Editing a minibinder against a Pseudomonas DUF3757 domain-containing protein

The target, a DUF3757 domain-containing protein from Pseudomonas: MHKLLILSAFTTLAYAGGALADSCPNASDITQKPMGQGFAYTAPGGWSGDNPVADEGDIKSFKFTAVKLNTEVALCDFEGSGPMAGARLALREAKTPDQGDWKDGFCKSGSNNPQDCTFK

The starting binder, 65 residues long: QSLSDLYEPESIEAFVQFLYEKFFKAKAAGDKKLMRQLKKKARKLLKVAQNDPELVEMIKEVLNN

Co-folded model of the target and the binder:
Amino acid sequence: MHKLLILSAFTTLAYAGGALADSCPNASDITQKPMGQGFAYTAPGGWSGDNPVADEGDIKSFKFTAVKLNTEVALCDFEGSGPMAGARLALREAKTPDQGDWKDGFCKSGSNNPQDCTFK
Amino acid sequence: QSLSDLYEPESIEAFVQFLYEKFFKAKAAGDKKLMRQLKKKARKLLKVAQNDPELVEMIKEVLNN
Repeated sequence: MHKLLILSAFTTLAYAGGALADSCPNASDITQKPMGQGFAYTAPGGWSGDNPVADEGDIKSFKFTAVKLNTEVALCDFEGSGPMAGARLALREAKTPDQGDWKDGFCKSGSNNPQDCTFK
Repeated sequence: QSLSDLYEPESIEAFVQFLYEKFFKAKAAGDKKLMRQLKKKARKLLKVAQNDPELVEMIKEVLNN
């Protein structure tokens, strides 16, 4: 009897855990386009939302604050400085809570880090 | 309470309701700087809401106070 068992093999399958859970986009990855009034916001992964009262400079102040998961849509909330500054970016996909302080499909982030609220 | 927490994604009605609530809270608190800032937002909203008489009336109530 020996401990020479093959410990190896498939065990070192390179862990690719990052591909298993999602989070909201980083605020720095949000881009804007003018619309008739205000701005349209998009981010990688198909996230989009509009703010008809936004100012051009608001985007520089955006910070992630929360996620809300409804049955068919995920909503990523970003607050900006100043009144009515911010964006709610939507992705029309069914997601379920993963890690974070989830309550009824809602997760707040006090650190402004999207990784505080993961989903899949 | 931030704009992004109130309602479904960005309907004009949601923005007008948020504006209205925020303005009259600011008025009750005597926050004249915030009232003035919200009136600037109200003028922007008026341009996109002009086809809805109920929303226009709410926005004008903000502008006239």

All structures and binding outcomes here are computed, not measured.

In the starting model, the binder presents two helices and an N-terminal loop. Its F15, F18, L19 and L38 gather around target M84, in a loop that also carries P83. Binder K41 and K44 lie against target V53 and form salt bridges with target D55, while the binder's N-terminal region meets a charged patch of target strands at D77, E79 and R88.

Each variant is built from and compared with the parent sequence, the best design up to that point. Residues belong to the binder unless marked as the target's.

1. In this binder, S2K/S4Q/Q37W reduces predicted binding. W37 spreads over target G82, P83 and A85 and hydrogen-bonds to the loop's backbone. However, position 2 leaves target E79, position 4 now only grazes target D77, and the binder shifts, taking L38 off target M84. These losses may outweigh what the larger ring adds.

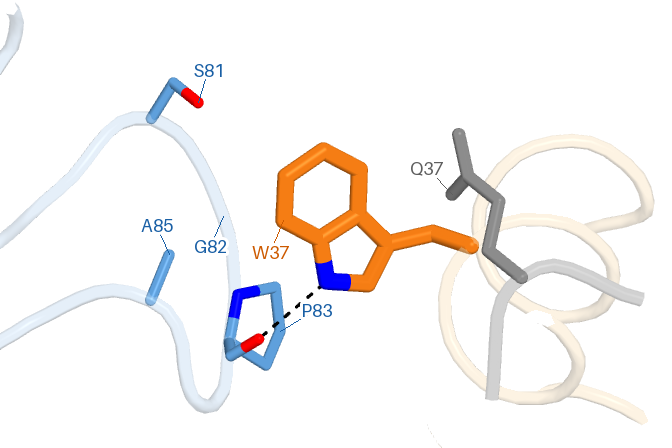
Q37W beside target S81, G82, P83 and A85, with the old side chain in gray, the new one in orange and target residues in blue. These views use one predicted model apiece and draw its polar contacts as dashes; the text counts only contacts that most of the models share.

2. F18N/L38A on this target is a probable impairment, and the predicted loss is large. N18 still touches target M84, but position 38 moves from that methionine to target P83 as the binder repositions. Shrinking both hydrophobic side chains probably leaves the methionine poorly covered, though their effects cannot be separated.

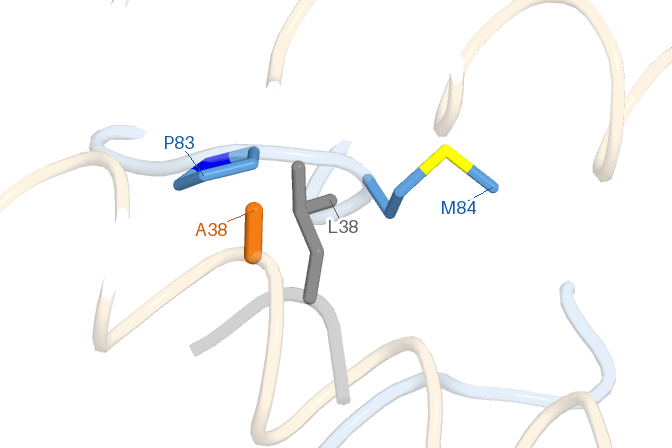
L38A with target P83 and M84.

3. Judged against the parent sequence, the K41L/K47P variant's modelled hold on the target is far looser. The binder can no longer be placed reliably, so its new contacts are unknown. In the parent, K41 lies against target V53 and M84 and pairs with target D55, while K47 touches target Q37. Leucine cannot form a salt bridge, and proline tends to break a helix, so either edit could be responsible.

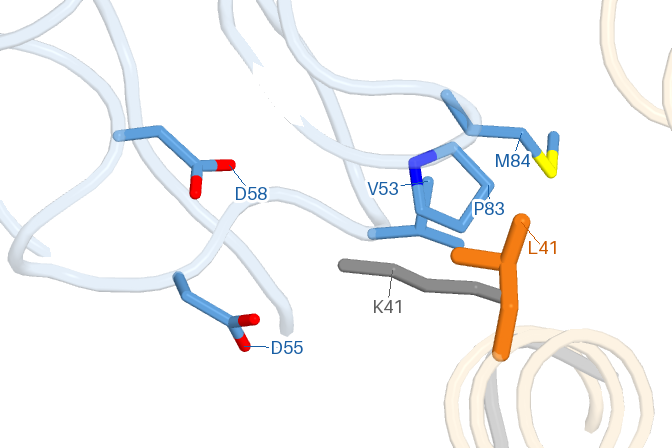
K41L, with the variant laid onto the earlier design's pose, near target V53, D55, D58, P83 and M84.

4. By the model's reckoning, the Y7Q/L19F variant is a weaker binder than the parent sequence. Position 7 loses its backbone hydrogen bond to target R88, and E10 also leaves that arginine as the binder moves. F19 meets target M84 as leucine did, so the extra bulk seems to offer little in return.

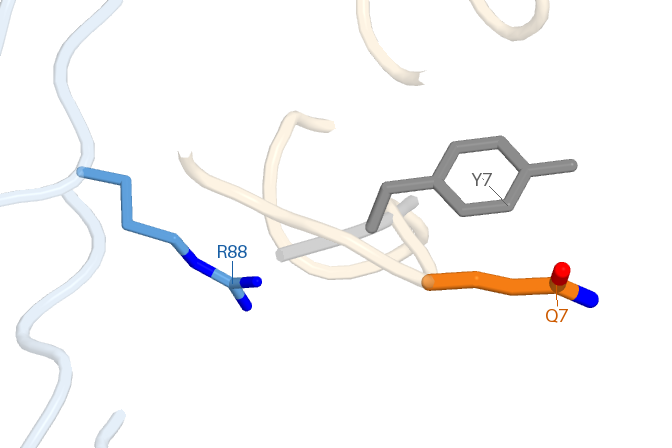
Y7Q with target R88.

5. The S2Y/L38M variant loses predicted affinity. M38 keeps the contact with target M84 and extends to target P83, but Y2 finds no lasting partner where serine touched target E79. Both larger replacements for S2 have given up this contact, which hints that a small residue fits better, although neither is tested alone.

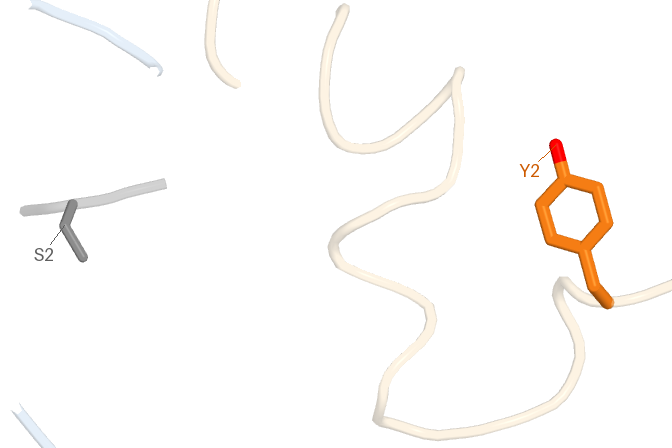
S2Y, with the old binder laid onto the new pose and no target residue near enough to draw.

6. In the F18R/K44G variant, the binder's predicted hold on the target is stronger. R18 rests against target M84 as phenylalanine did, a reminder that arginine has a hydrocarbon stem beneath its charged tip. G44 gives up target V53 and the salt bridge with target D55. The binder resettles, with K22 reaching target M84 and F15 leaving it. These contacts do not readily explain the gain. Both edits enter the parent sequence.

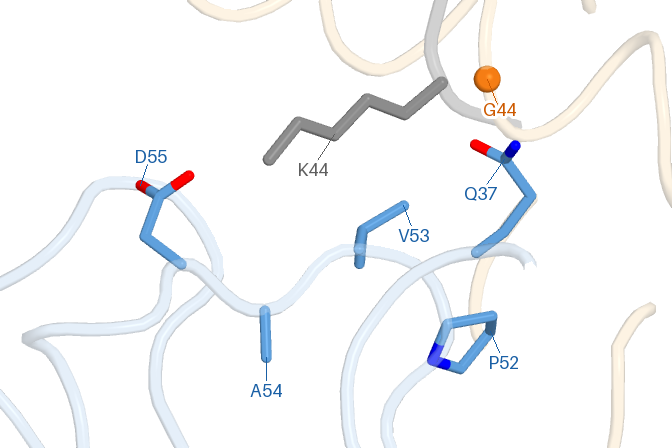
K44G with target Q37, P52, V53, A54 and D55.

7. In this binder, P9R/I12L/F15H leaves predicted binding about the same. Position 9 loses target L75, and position 12 its faint touch on target P52. H15 stays against target N51 and P52 and adds a hydrogen bond to the backbone of target D50, while R18 pairs with target E79 in a shifted pose. Polar gains may balance the lost packing. The parent sequence is retained.

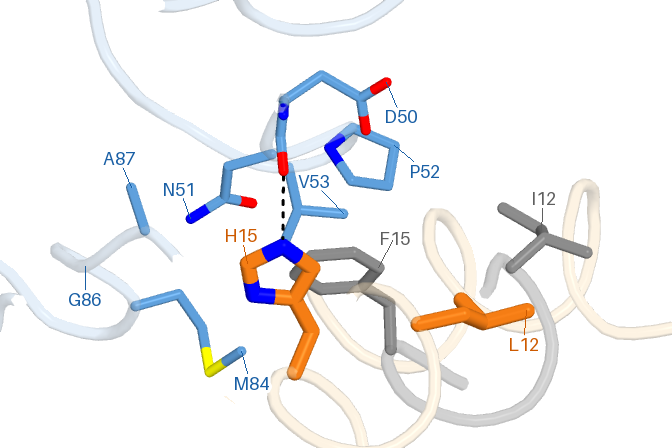
F15H and I12L with target residues including D50, N51, P52 and M84.

8. F15N/R36K/Q37E on this target is predicted to be a severe impairment. F15 covered target N51, P52 and V53, whereas N15 reaches only the proline. E37 still touches target P83, and position 36 has no stable contact in either form. Losing the ring is a plausible cause, as is bringing a negative charge toward a site rich in acidic residues.

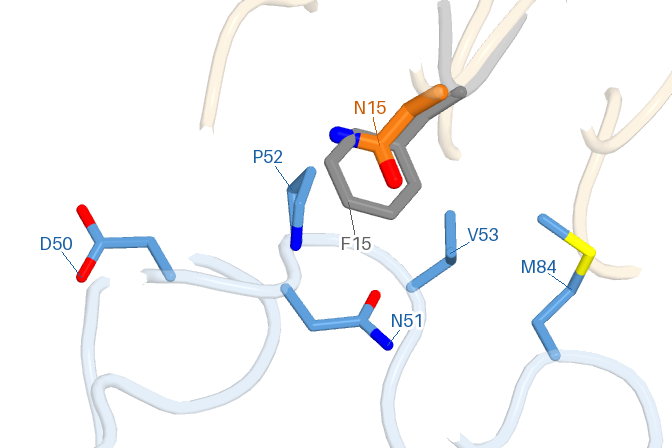
F15N with target D50, N51, P52, V53 and M84.

9. Judged against the parent sequence, the E8S variant's computed hold is firmer. The backbone hydrogen bond at position 8 switches from target R88 to target D50. As the binder shifts, Y7 settles against target M35 and Q37 and bonds to the latter's backbone. Removing a negative charge plausibly lets the loop approach the aspartate, which shows how one edit can reposition its neighbours. E8S is carried forward.

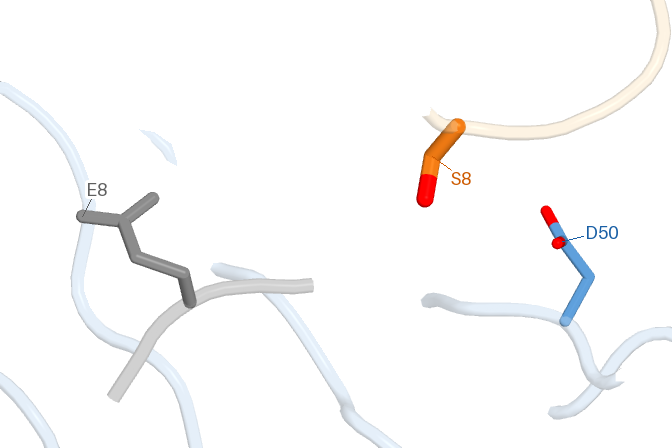
E8S near target D50, with the old binder laid onto the new pose.

10. By the model's reckoning, the L19Y variant is a much weaker binder than the parent sequence. Y19 still touches target M84, but contacts elsewhere disappear: S8 with target D50, E10 with target L75, and A14 with target R88. An aromatic ring here may be too bulky for the first helix to sit well, which would also fit the earlier variant containing L19F.

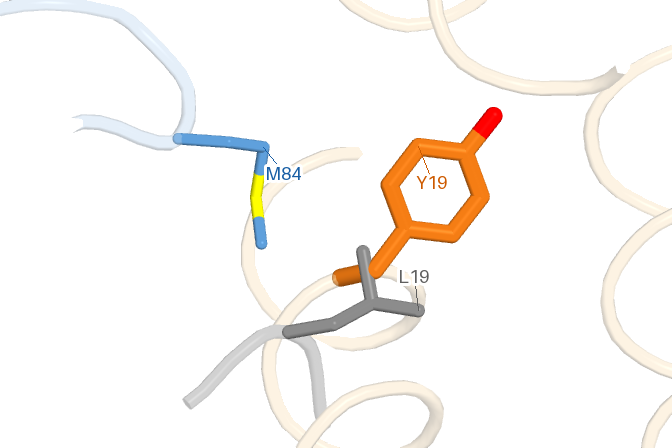
L19Y with target M84.

11. The A14W variant gains predicted affinity. Alanine touched only target R88, while tryptophan spans target D77, A87 and R88. R18 also trades a salt bridge with target D77 for one with target E79. A broad ring can lie along a strand surface and against an arginine, and this added coverage probably explains the gain. A14W joins the parent sequence.

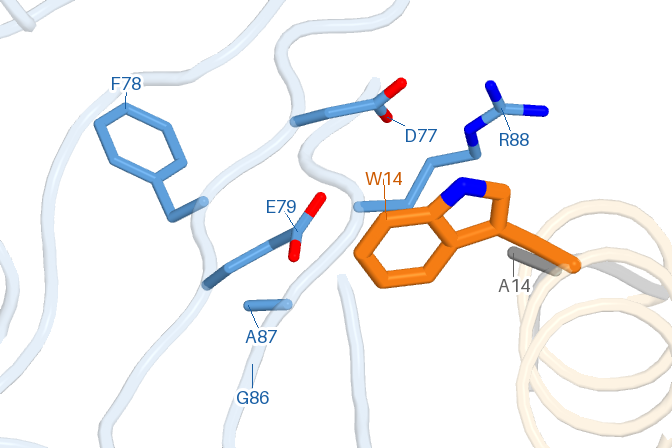
A14W with target residues including D77, E79, A87 and R88.

12. In the S8K/W14Y/Q37Y variant, the binder's modelled hold is stronger. K8 keeps the backbone bond to target D50, lies along target S48 and G49, and hydrogen-bonds to that serine. Y14 retains target D77 and R88, and Y37 extends from target P83 onto M84. R18 exchanges its salt bridge for hydrogen bonds to the backbone of target F78 and P83. The benefit cannot be assigned to any one edit, and all three are carried forward.

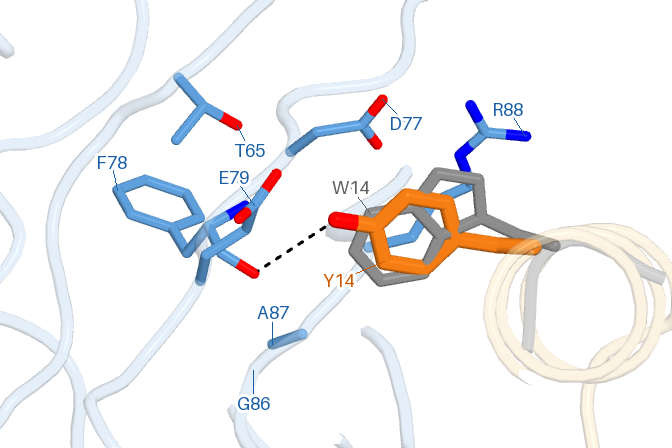
W14Y with target residues including D77, F78, A87 and R88.

13. In this binder, E10W/F15T/Y37M reduces predicted binding. W10 reaches target R88 and A90 but sacrifices target L75 and a salt bridge with target R92. T15 touches only target P52, where phenylalanine spanned target N51, M84, G86 and A87, and M37 falls short of target M84. Any of these losses could contribute.

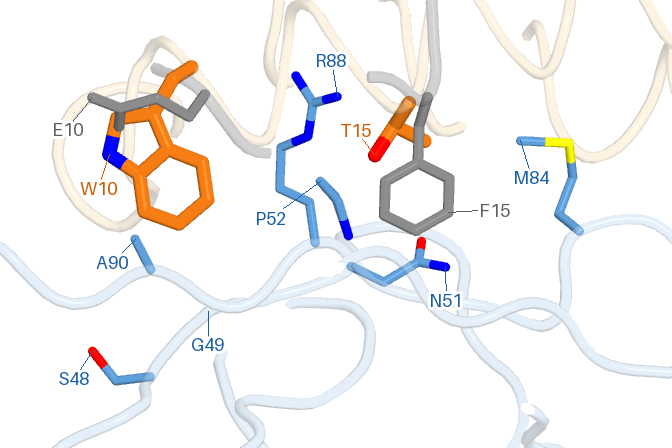
F15T and E10W with target residues including N51, P52, M84, R88 and A90.

14. R18V on this target is a probable impairment, with a large computed loss. Valine still touches target M84, but it cannot replace arginine's hydrogen bonds to the backbone of target F78, P83 and A85. Because this edit stands alone, it is good evidence that reach and hydrogen-bond donors matter here, beyond simple hydrophobic contact.

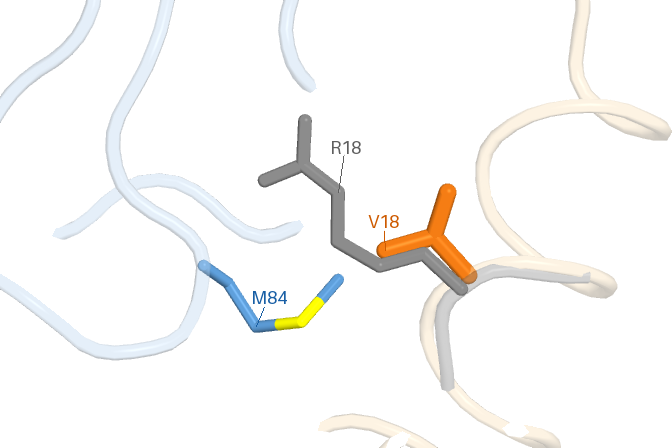
R18V near target M84, with the old binder laid onto the new pose.

15. Judged against the parent sequence, the K8Q/F15Y/L38Y variant's predicted hold is looser. Q8 still bonds to target S48 and D50 but lacks lysine's packing. Y15 adds hydrogen bonds to the backbone of target G86 and A87, and Y38 covers target P83 as well as M84. Meanwhile, R18 loses target M84 and its bonds to target F78 and P83. The tyrosines may crowd the arginine out, so that new hydrogen bonds cost more useful ones.

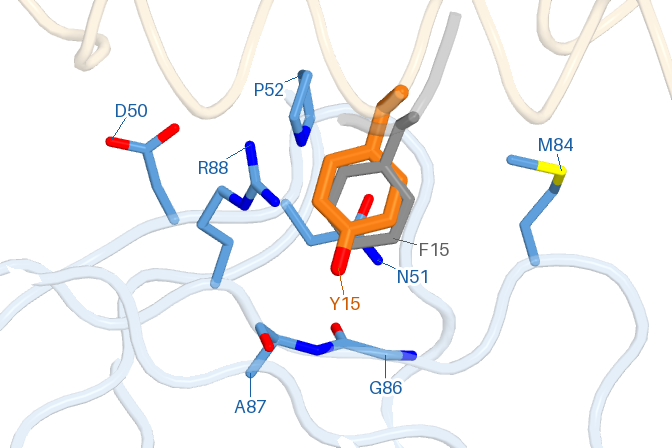
F15Y with target residues including N51, P52, M84, G86 and A87.

16. By the model's reckoning, the Y14W/Y37E variant binds far more weakly than the parent sequence. W14 regains target A87, E37 keeps target P83 but loses M84, and R18 again loses its bonds to target F78 and P83. Tryptophan served well at position 14 earlier, while both variants with E37 fare very poorly. Glutamate is therefore the likelier cause, although it is never isolated.

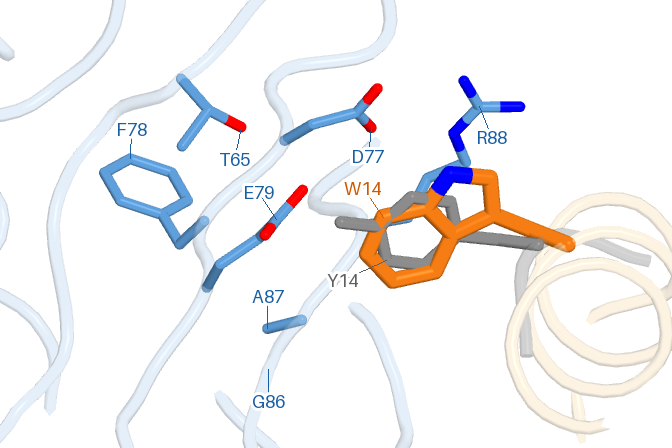
Y14W with target residues including D77, E79, A87 and R88.

17. The Y14A/F15H variant loses much of its predicted affinity. A14 no longer reaches target D77 or R88, and H15 touches target N51 and P52 but leaves target M84, G86 and A87. The binder shifts, pulling Y7 from target M35 and Q37. Histidine was tolerated in an earlier combination, which points toward the missing ring at position 14, though the parent sequence has changed since then.

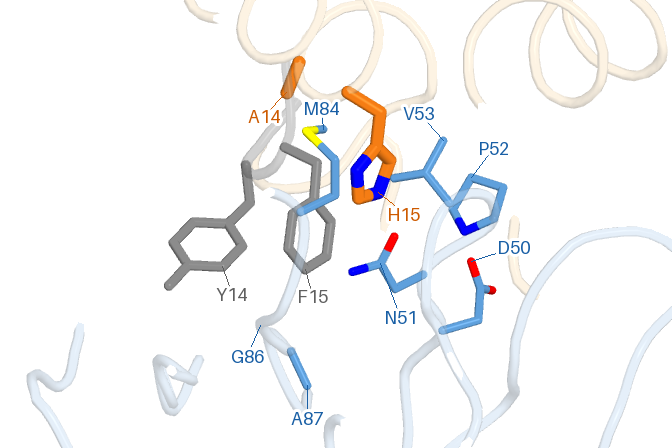
F15H and Y14A with target residues including N51, P52, M84, G86 and A87.

The best design is variant 12, which differs from the start by E8K/A14Y/F18R/Q37Y/K44G. It is predicted to bind far better than the starting binder, and its interface is modelled with confidence.

Its sequence: QSLSDLYKPESIEYFVQRLYEKFFKAKAAGDKKLMRYLKKKARGLLKVAQNDPELVEMIKEVLNN

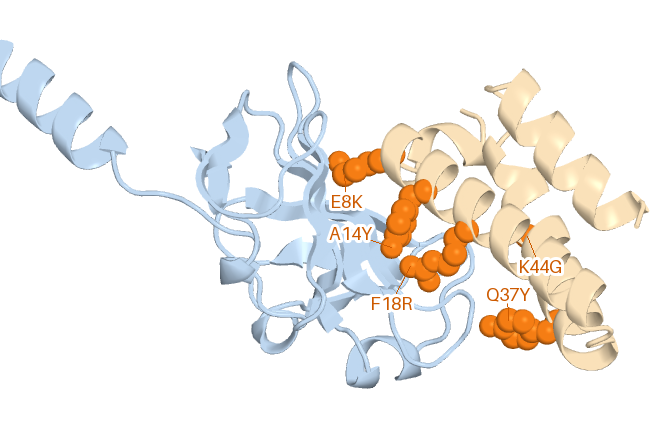
The whole final complex, with the target in pale blue, the binder in pale orange and side chains that differ from the start as orange spheres.

The predictions favor a binder that encloses the target's P83 and M84 with nonpolar surface while hydrogen-bonding to the nearby backbone. F15, L19, L34, Y37 and L38 supply the cover, and the long side chain of R18 supplies the bonds. Beside them, position 14 does best with an aromatic ring over target D77 and R88.

Around this core, the favored design has lysine at position 8, with its backbone bonded to target D50; serine there also improves on glutamate. Y7 lies against target M35 and Q37, and L45 and V48 cover target P52. K41 pairs with target D55, and E10 with target R92. Single edits support the preferences at positions 8, 14, 18 and 19, while the rest are inferred from combined edits or contacts alone.

The predictions argue against a short side chain at 18, an aromatic ring at 19, a small polar residue at 15, glutamate at 8 or 37, and removing K41 while placing a proline in the second helix. They tend to favor added bulk or hydrogen bonds where the existing hold on the target's loops survives.